Interviewer: The target is the Halobacterial output domain-containing protein from Halobacteriales: MDDQWPDEGEPDDELPGETGSVEELLRSGDVLELEPDGTDLRLTERFEQAWHERIEQMRGGDRATRWLAASRGIDPDEMTVSDDEAFVLTHDGEQIGRWHSRAAFLATLVAEPVLNEWLSMDRLAELPDRQRSELPARLSMFLERCPICDTALTFTEDIAEDGTLSVSLDCHDCGATVASGFVEES

The starting nanobody, numbered sequentially along its chain, is: QVQLVESGGGLVQAGGSLRLSCAASGFTFDDGTFHWYRQAPGKEREWVAAIILSSGSTHYADSVKGRFTISRDNAKNTVYLQMNSLKPEDTAVYYCNVEIITGLFGADSYWGQGTQVTVSS

Computed backbone of the complex, before any changes:
């Protein structure tokens, strides 16, 4: 009897053509690189600096929430911000976005325009919609400094009740979860 | 090449104990998450326990908490499952698995061949 398990069966584990995979795009585009030991990925120094500089430009006051509102054609004075156990933006009683923290909001909001400037727009547009929309949050797992307080982040692994591996990136100075997610078999 | 080899299975009476071993090779033994799974005849594979090598953190399925202990010996590149107070319901083939995070979207997963544990009443 064949003991083949588990098989997730995700329809698009591999990307066709020149982009092969999101990781190939990011490595060839100088966003990610292998660490010297050849086993782990990290942000290139140049991309990390560009991303962090944009985060610094956006983290003052309500600048980031106003920018998001404008980008969606929403009057920023009509938005409501809740920053309790999660960072939640609401317009007209409808949740328009939810992040683990204000730090996670800043990082993910800024990542897309930085990537657009850094890489070919046509190449990003060729990614499946799901992968493109998830990329800012997933790339945030590689941040080394908290978007809010510049403190070094702590990478934590955890196991759910069914054995699923999860990861998070947290700042213990401000208590923010900057990124988190579940790890999938490739 | 990552390889996992389980050992320590066998026949034991209910209430008894066994210690399973998972000897690992082909990667740096300070990175990765080791799991034990089990599969009884005619049933789906069930997660049992895990140890995260970087932190030493251990985790258990509810069905085995308090009876099973996962541990490691870095000098021997080996993960153990100490199984106490065994019940007939623990009868299964036990598999060692390691997940090694490989990038933005996933992990590589490697499996051992399995070792039979049979608990008689």
């Amino acid at each position: 009897m064949d003991d083949q398990w588990p098989d997730e069966g995700e329809p698009d584990d591999e990307l066709p053509g020149e982009t092969g995979s999101v990781e190939e795009l990011l490595r060839s585009g100088d966003v990610l690189e292998l660490e010297p030991d050849g086993t782990d990925l990290r942000l290139t120094e140049r991309f990390e600096q560009a991303w962090h500089e944009r985060i610094e430009q956006m983290r003052g006051g309500d600048r980031a929430t106003r920018w998001l509102a404008a980008s969606r054609g929403i009057d920023p004075d009509e938005m409501t911000v809740s920053d309790d156990e999660a960072f939640v933006l609401t317009h007209d009683g409808e949740q328009i976005g939810r992040w683990h923290s204000r730090a996670a909001f800043l990082a993910t909001l800024v990542a897309e325009p930085v990537l657009n400037e850094w890489l070919s727009m046509d190449r990003l547009a060729e990614l499946p919609d799901r992968q493109r929309s998830e990329l800012p949050a997933r790339l945030s797992m590689f941040l080394e400094r908290c978007p809010i307080c510049d403190t070094a982040l702590t990478f934590t692994e955890d196991i759910a009740e069914d054995g699923t591996l999860s990861v998070s990136l947290d700042c213990h100075d401000c208590g923010a979860t900057v990124a988190s997610g579940f790890v999938e078999e490739s | 090449q990552v390889q996992l080899v389980e050992s320590g299975g066998g026949l034991v009476q209910a209430g008894g104990s066994l210690r399973l071993s998972c000897a690992a090779s082909g990667f740096t033994f300070d990175d990765g998450t080791f799991h034990w799974y089990r599969q009884a005849p005619g049933k789906e594979r069930e997660w049992v326990a895990a140890i995260i090598l970087s932190s030493g953190s251990t985790h258990y399925a509810d069905s085995v908490k308090g009876r099973f202990t996962i541990s490691r010996d870095n000098a021997k590149n080996t993960v153990y499952l100490q199984m106490n107070s065994l019940k007939p319901e623990d009868t299964a083939v036990y598999y060692c698995n390691v997940e090694i995070i490989t990038g933005l979207f996933g992990a590589d997963s490697y499996w051992g061949q399995g070792t039979q544990v049979t608990v008689s009443s």

Designer: Every structure and binding effect here comes from prediction, not laboratory measurement.

Interviewer: Is the binder mutation Asp108→Leu, in CDR3, likely to harm binding?

Designer: No, it's likely neutral. Aspartate hydrogen-bonds to target Ser186, while leucine only grazes it, so that bond seems dispensable. The starting design remains the running best.

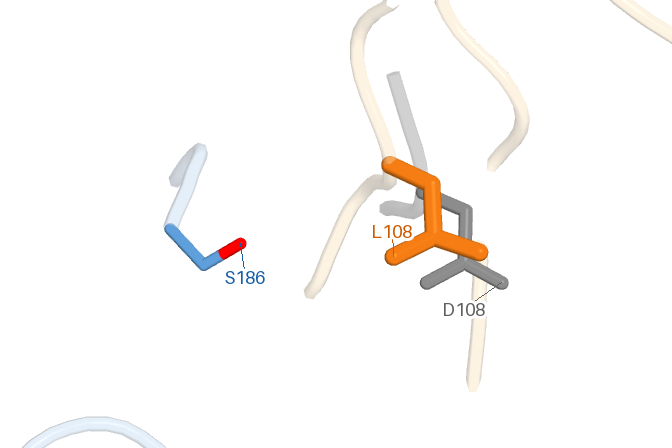
Asp108→Leu beside target Ser186, with the old side chain gray, the new one orange and target residues blue. Only one of the repeated predictions is pictured each time, with dashes for its possible hydrogen bonds; the text counts only contacts that most of the models share.

Interviewer: Would Glu99→Asp with Ser109→Gly, both in CDR3, bind any differently from the running best?

Designer: Yes, more weakly, by prediction. Asp99 still puts a negative charge near target Glu185, and now presses against it. Gly109 loses serine's hydrogen bond and packing with that same glutamate. Either could be responsible, and neither is kept.

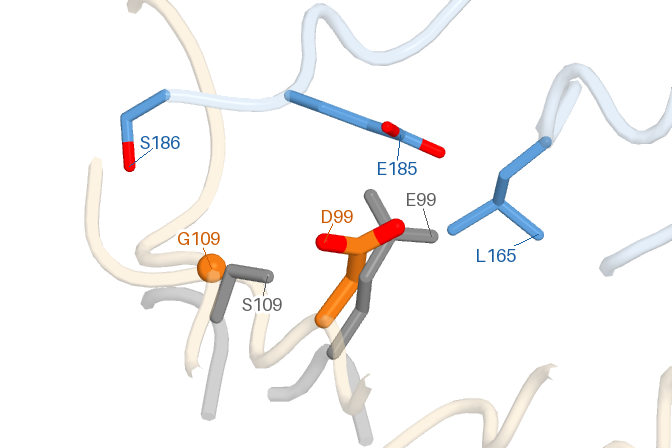
Glu99→Asp and Ser109→Gly with target Leu165, Glu185 and Ser186.

Interviewer: Tell me plainly whether Ala50→Val, in CDR2, helps or harms.

Designer: It's predicted to harm binding badly. Alanine rests against target Ile159, and with valine no reliable binding arrangement emerges. I infer that the spot is too tight for a branched side chain.

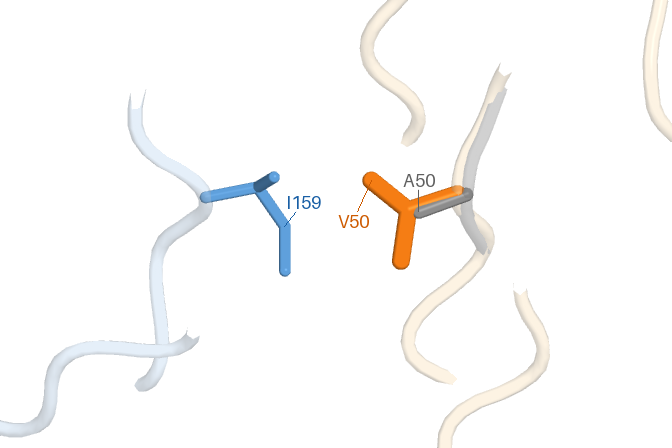
Ala50→Val overlaid on the earlier pose, beside target Ile159.

Interviewer: Quick sanity check on Thr102→Arg in CDR3: gain, loss or wash?

Designer: A predicted gain, making this the running best. Threonine brushes target Glu23 and Ser186, and arginine only brushes Thr39, so the contacts don't explain it. A positive charge may simply suit this acidic target.

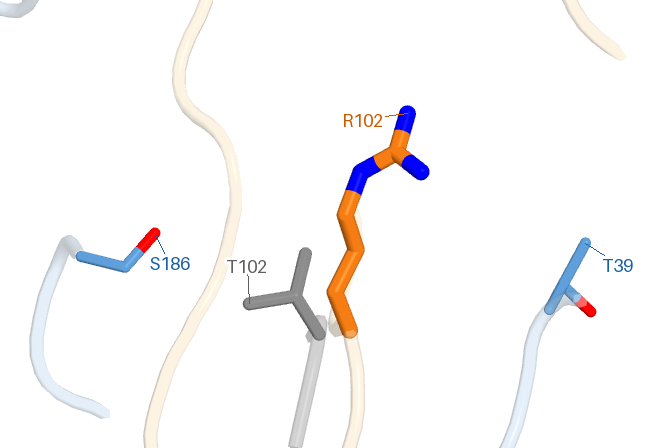
Thr102→Arg with target Thr39 and Ser186.

Interviewer: Is the Ile101→Leu variant, also in CDR3, worth pursuing for binding?

Designer: Not by itself, as predicted binding is about unchanged. Both side chains lie against target Glu157 and Val183, and leucine exchanges Leu165 for Phe155. That looks like an even hydrophobic trade, and isoleucine stays.

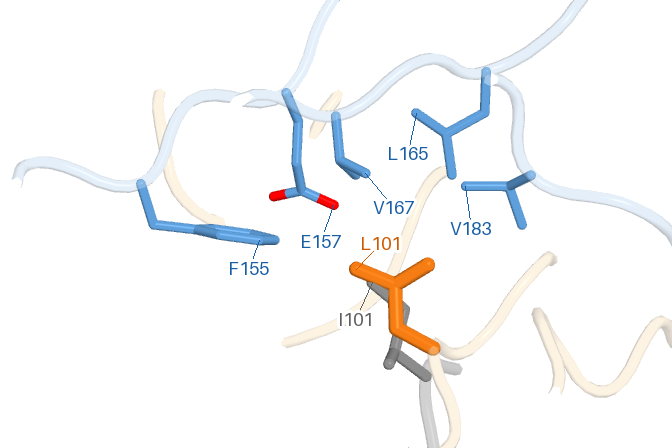
Ile101→Leu among target Phe155, Glu157, Leu165, Val167 and Val183.

Interviewer: If Ile52→Gly went into CDR2, would the complex be more or less stable?

Designer: Far less stable, the prediction says. Isoleucine covers the target strand at Glu157, Asp158 and Ile159. Glycine has no side chain to do that, and the binder finds no convincing placement, suggesting this packing is an anchor.

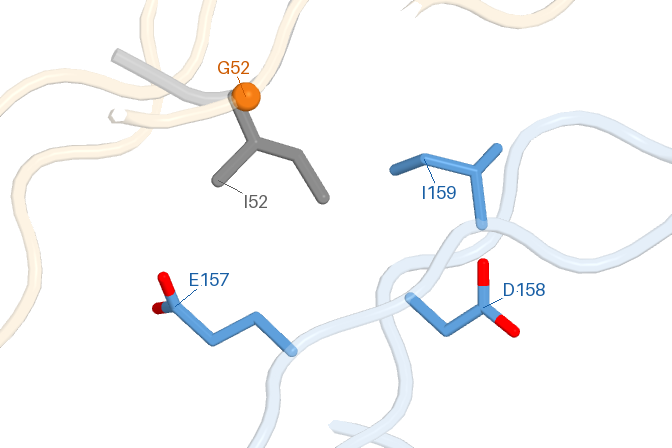
Ile52→Gly overlaid on the earlier pose, with target Glu157, Asp158 and Ile159.

Interviewer: Is Asp108→Ile likely to be harmful?

Designer: No, likely neutral, so aspartate stays. The hydrogen bond to target Ser186 goes, and isoleucine makes no lasting contact. As with leucine, little seems to depend on this side chain.

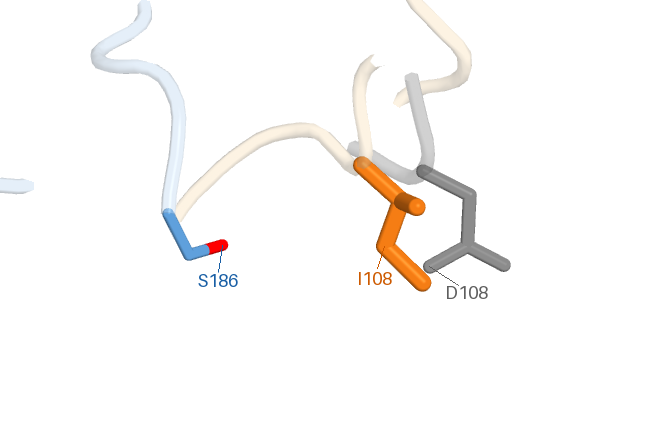
Asp108→Ile near target Ser186.

Interviewer: Would His59→Met in CDR2, with Leu104→Ile in CDR3, change binding?

Designer: Yes, it's predicted to weaken, so both are dropped. Methionine leans on target Ile159 as histidine does. Ile104 keeps leucine's contacts with target Arg138 and Phe142 and adds Leu139. Nothing obvious is lost, so the contacts leave the cause open.

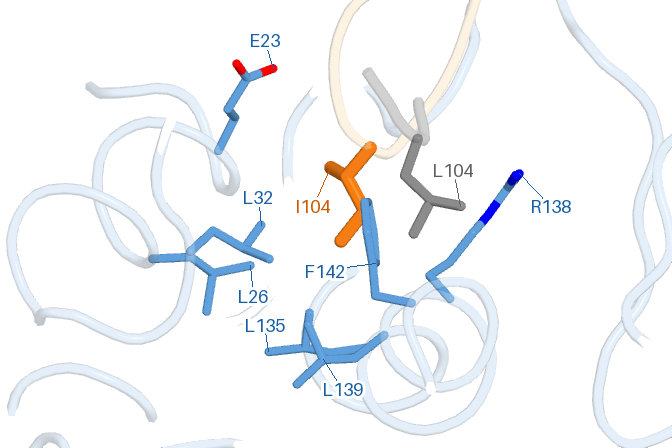
Leu104→Ile near target Glu23, Leu26, Arg138, Leu139 and Phe142.

Interviewer: Plainly, does Phe105→Leu in CDR3 help or harm?

Designer: Neither, really, in the prediction. Phenylalanine spreads over target Thr19, Val22, Glu23 and Arg138, whereas leucine reaches only Glu23. Binder Ala107 also loses its backbone-to-backbone bond with target Ser186, while binder Glu99 is no longer close to the like-charged target Glu185. The ring appears unnecessary, but the running best stands.

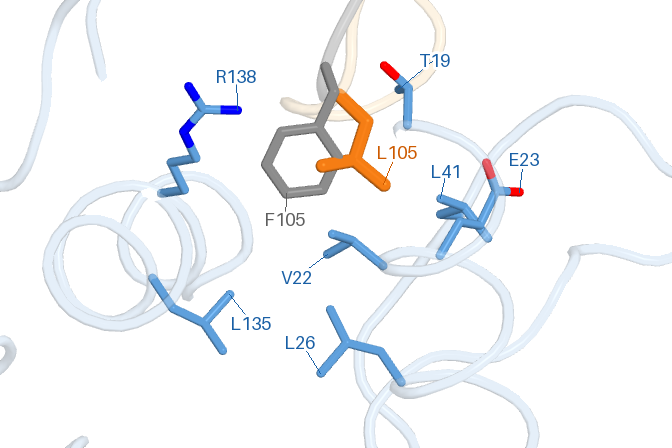
Phe105→Leu with target Thr19, Val22, Glu23 and Arg138.

Interviewer: Gly103→Asp with Gly106→Ser, both in CDR3: gain, loss or wash?

Designer: A predicted loss. Gly103 skims target Leu41, while aspartate meets Phe142 and brings negative charge near Glu23. Ser106, like glycine, hardly touches target Val183, Glu184 and Ser186. Repulsion is a plausible cause, though the pair isn't separated. Both glycines stay.

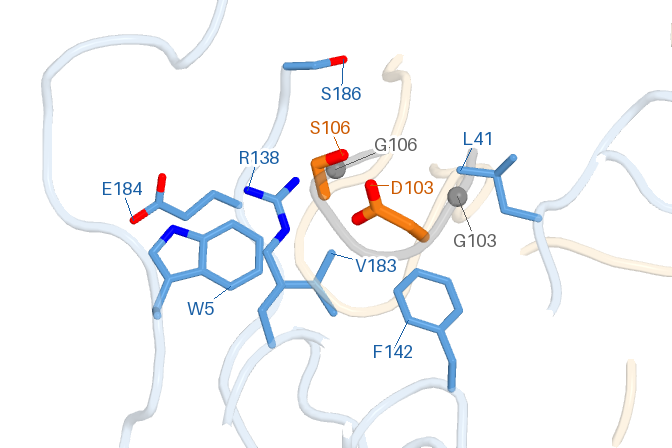
Gly103→Asp and Gly106→Ser with target Leu41, Phe142, Val183, Glu184 and Ser186.

Interviewer: Is Gly103→Leu with Ser109→Gln worth pursuing?

Designer: Not for binding, which is computed to be about the same. The binder shifts, Leu103 finds target Met141, Phe142 and Phe155, and binder Leu104 gains target Leu26. Binder Glu99 also escapes the charge of target Glu185. However, Gln109 touches Glu185 without serine's hydrogen bond, and binder Phe105 leaves target Arg138. Gains and losses may cancel, and neither mutation is kept.

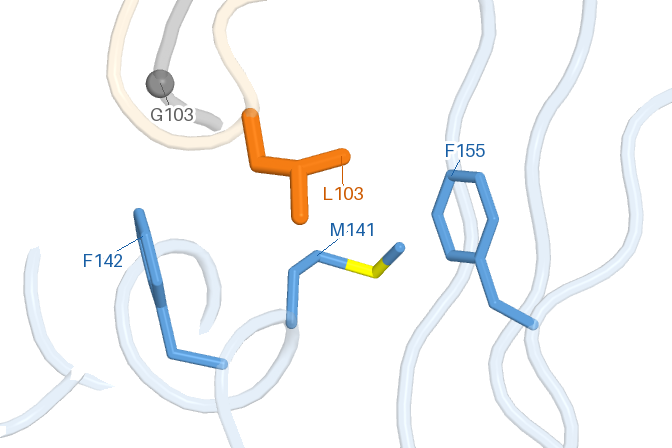
Gly103→Leu with target Met141, Phe142 and Phe155, the old binder overlaid on the new pose.

Interviewer: With Phe105→Gly and Gly106→Thr, would the complex be more or less stable?

Designer: More stable, by prediction, and this becomes the running best. Gly105 gives up the ring's packing but forms a backbone-to-backbone hydrogen bond with target Glu184. Thr106 settles against target Thr19 and Ser186, where glycine makes little contact. Binder Leu104 gains target Leu26 and a backbone hydrogen bond to Arg138. Binder Glu99 is clear of target Glu185, though binder Ile101 loses target Val183. Moving the glycine may let the loop seat better, but the credit belongs to the pair.

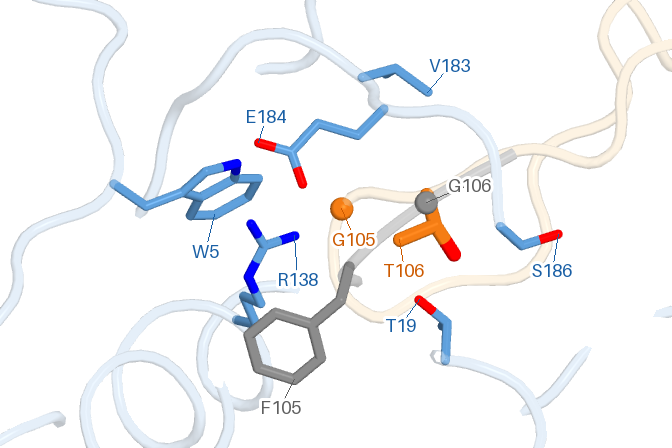
Phe105→Gly and Gly106→Thr with target Thr19, Arg138, Glu184 and Ser186, the old binder overlaid on the new pose.

Interviewer: Is Glu99→Gln likely to hurt binding?

Designer: No, it's likely neutral, and isn't adopted here. Both side chains rest on target Leu165. With target Glu185 no longer close, there may be little repulsion left to relieve.

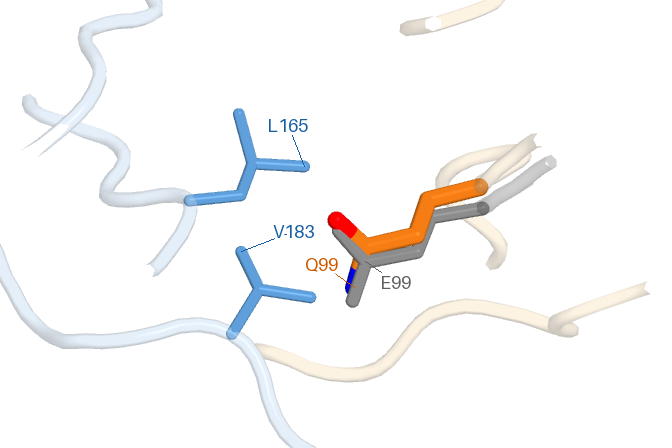
Glu99→Gln with target Leu165 and Val183.

Interviewer: Would Leu104→Ile with Ser109→Arg bind any differently from the running best?

Designer: Yes, it's predicted to bind much more weakly. Ile104 holds on to target Arg138 and Phe142 but loses Glu23, Leu26 and Leu139. Arg109 touches target Glu185 without serine's hydrogen bond, and no salt bridge forms. Both variants carrying Ile104 fare worse, hinting that leucine's shape matters, though each includes another mutation.

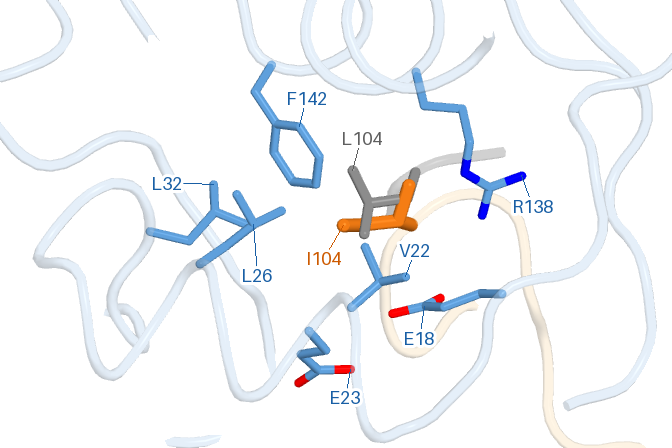
Leu104→Ile near target Glu23, Leu26, Arg138 and Phe142.

Interviewer: Tell me plainly whether Leu104→Trp helps or harms.

Designer: It harms predicted binding severely. Tryptophan keeps target Leu26, Arg138, Leu139 and Phe142 and adds Val22 and Leu135, but loses Glu23 and the backbone bond to Arg138. The large ring probably fits poorly between these helices despite its reach. Leucine stays.

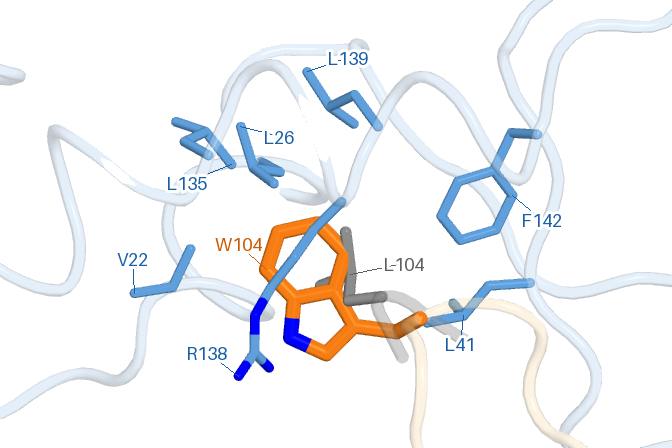
Leu104→Trp among target Val22, Leu26, Leu135, Arg138, Leu139 and Phe142.

Interviewer: Quick check on Glu99→Leu with Arg102→Leu: gain, loss or wash?

Designer: A predicted loss, so neither is kept. Leu99 retains target Leu165 and adds Glu185. In the running best, Arg102 now forms a salt bridge with target Glu23, whereas Leu102 merely grazes Leu41 and Ser186. Losing that charge pair is my suspicion, but Leu99 could contribute.

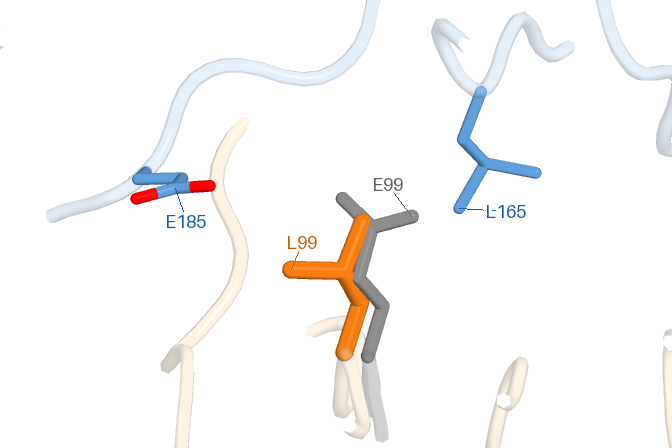
Glu99→Leu with target Leu165 and Glu185.

Interviewer: Is Glu99→Gln together with Ile101→Leu worth pursuing?

Designer: Yes, it's predicted to bind better, and becomes the running best. Gln99 still lies on target Leu165. Leu101 keeps target Glu157 and trades Leu165 for Phe155, Val167 and Val183, perhaps filling that hydrophobic patch more fully. Each mutation looks neutral alone, leucine in an earlier version of the loop, so the gain may depend on the pairing or the changes at 105 and 106.

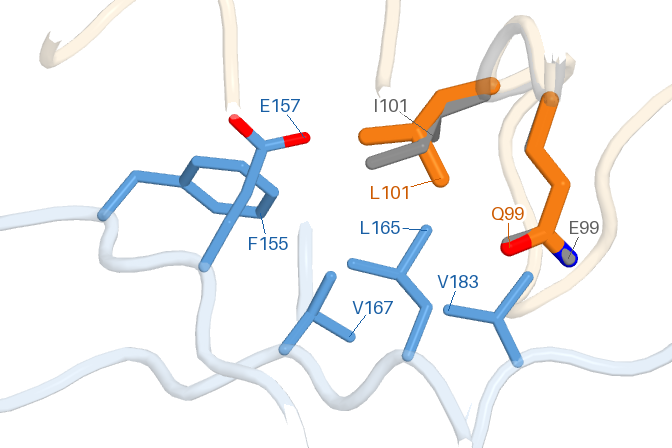
Glu99→Gln and Ile101→Leu with target Phe155, Glu157, Leu165, Val167 and Val183.

Interviewer: Which design is best overall?

Designer: That one, carrying Glu99→Gln, Ile101→Leu, Thr102→Arg, Phe105→Gly and Gly106→Thr. It's predicted to bind far better than the start, with a confidently modelled interface: QVQLVESGGGLVQAGGSLRLSCAASGFTFDDGTFHWYRQAPGKEREWVAAIILSSGSTHYADSVKGRFTISRDNAKNTVYLQMNSLKPEDTAVYYCNVQILRGLGTADSYWGQGTQVTVSS

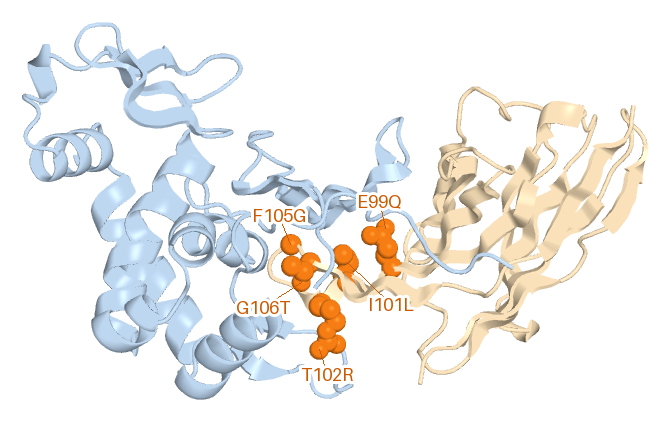
The final complex, with the target pale blue, the binder pale orange and the changed side chains as orange spheres.

Interviewer: What does this target want from a binder?

Designer: The predictions favor close packing around target Ile159, with a small residue at binder position 50 and a substantial hydrophobic one at 52, alongside Trp47 and His59. In CDR3, they favor leucine at 104 between the target's helices, arginine at 102 opposite target Glu23, and Gln99 paired with Leu101 over the hydrophobic strands. Gly105 with Thr106 suits a loop whose backbone bonds to the target's tail, where binder Ser109 also hydrogen-bonds to Glu185. Position 108 is tolerant.

They argue against enlarging Ala50, stripping Ile52 or putting tryptophan at 104. More tentatively, avoid isoleucine at 104, negative charge near target Glu23, and giving up Arg102.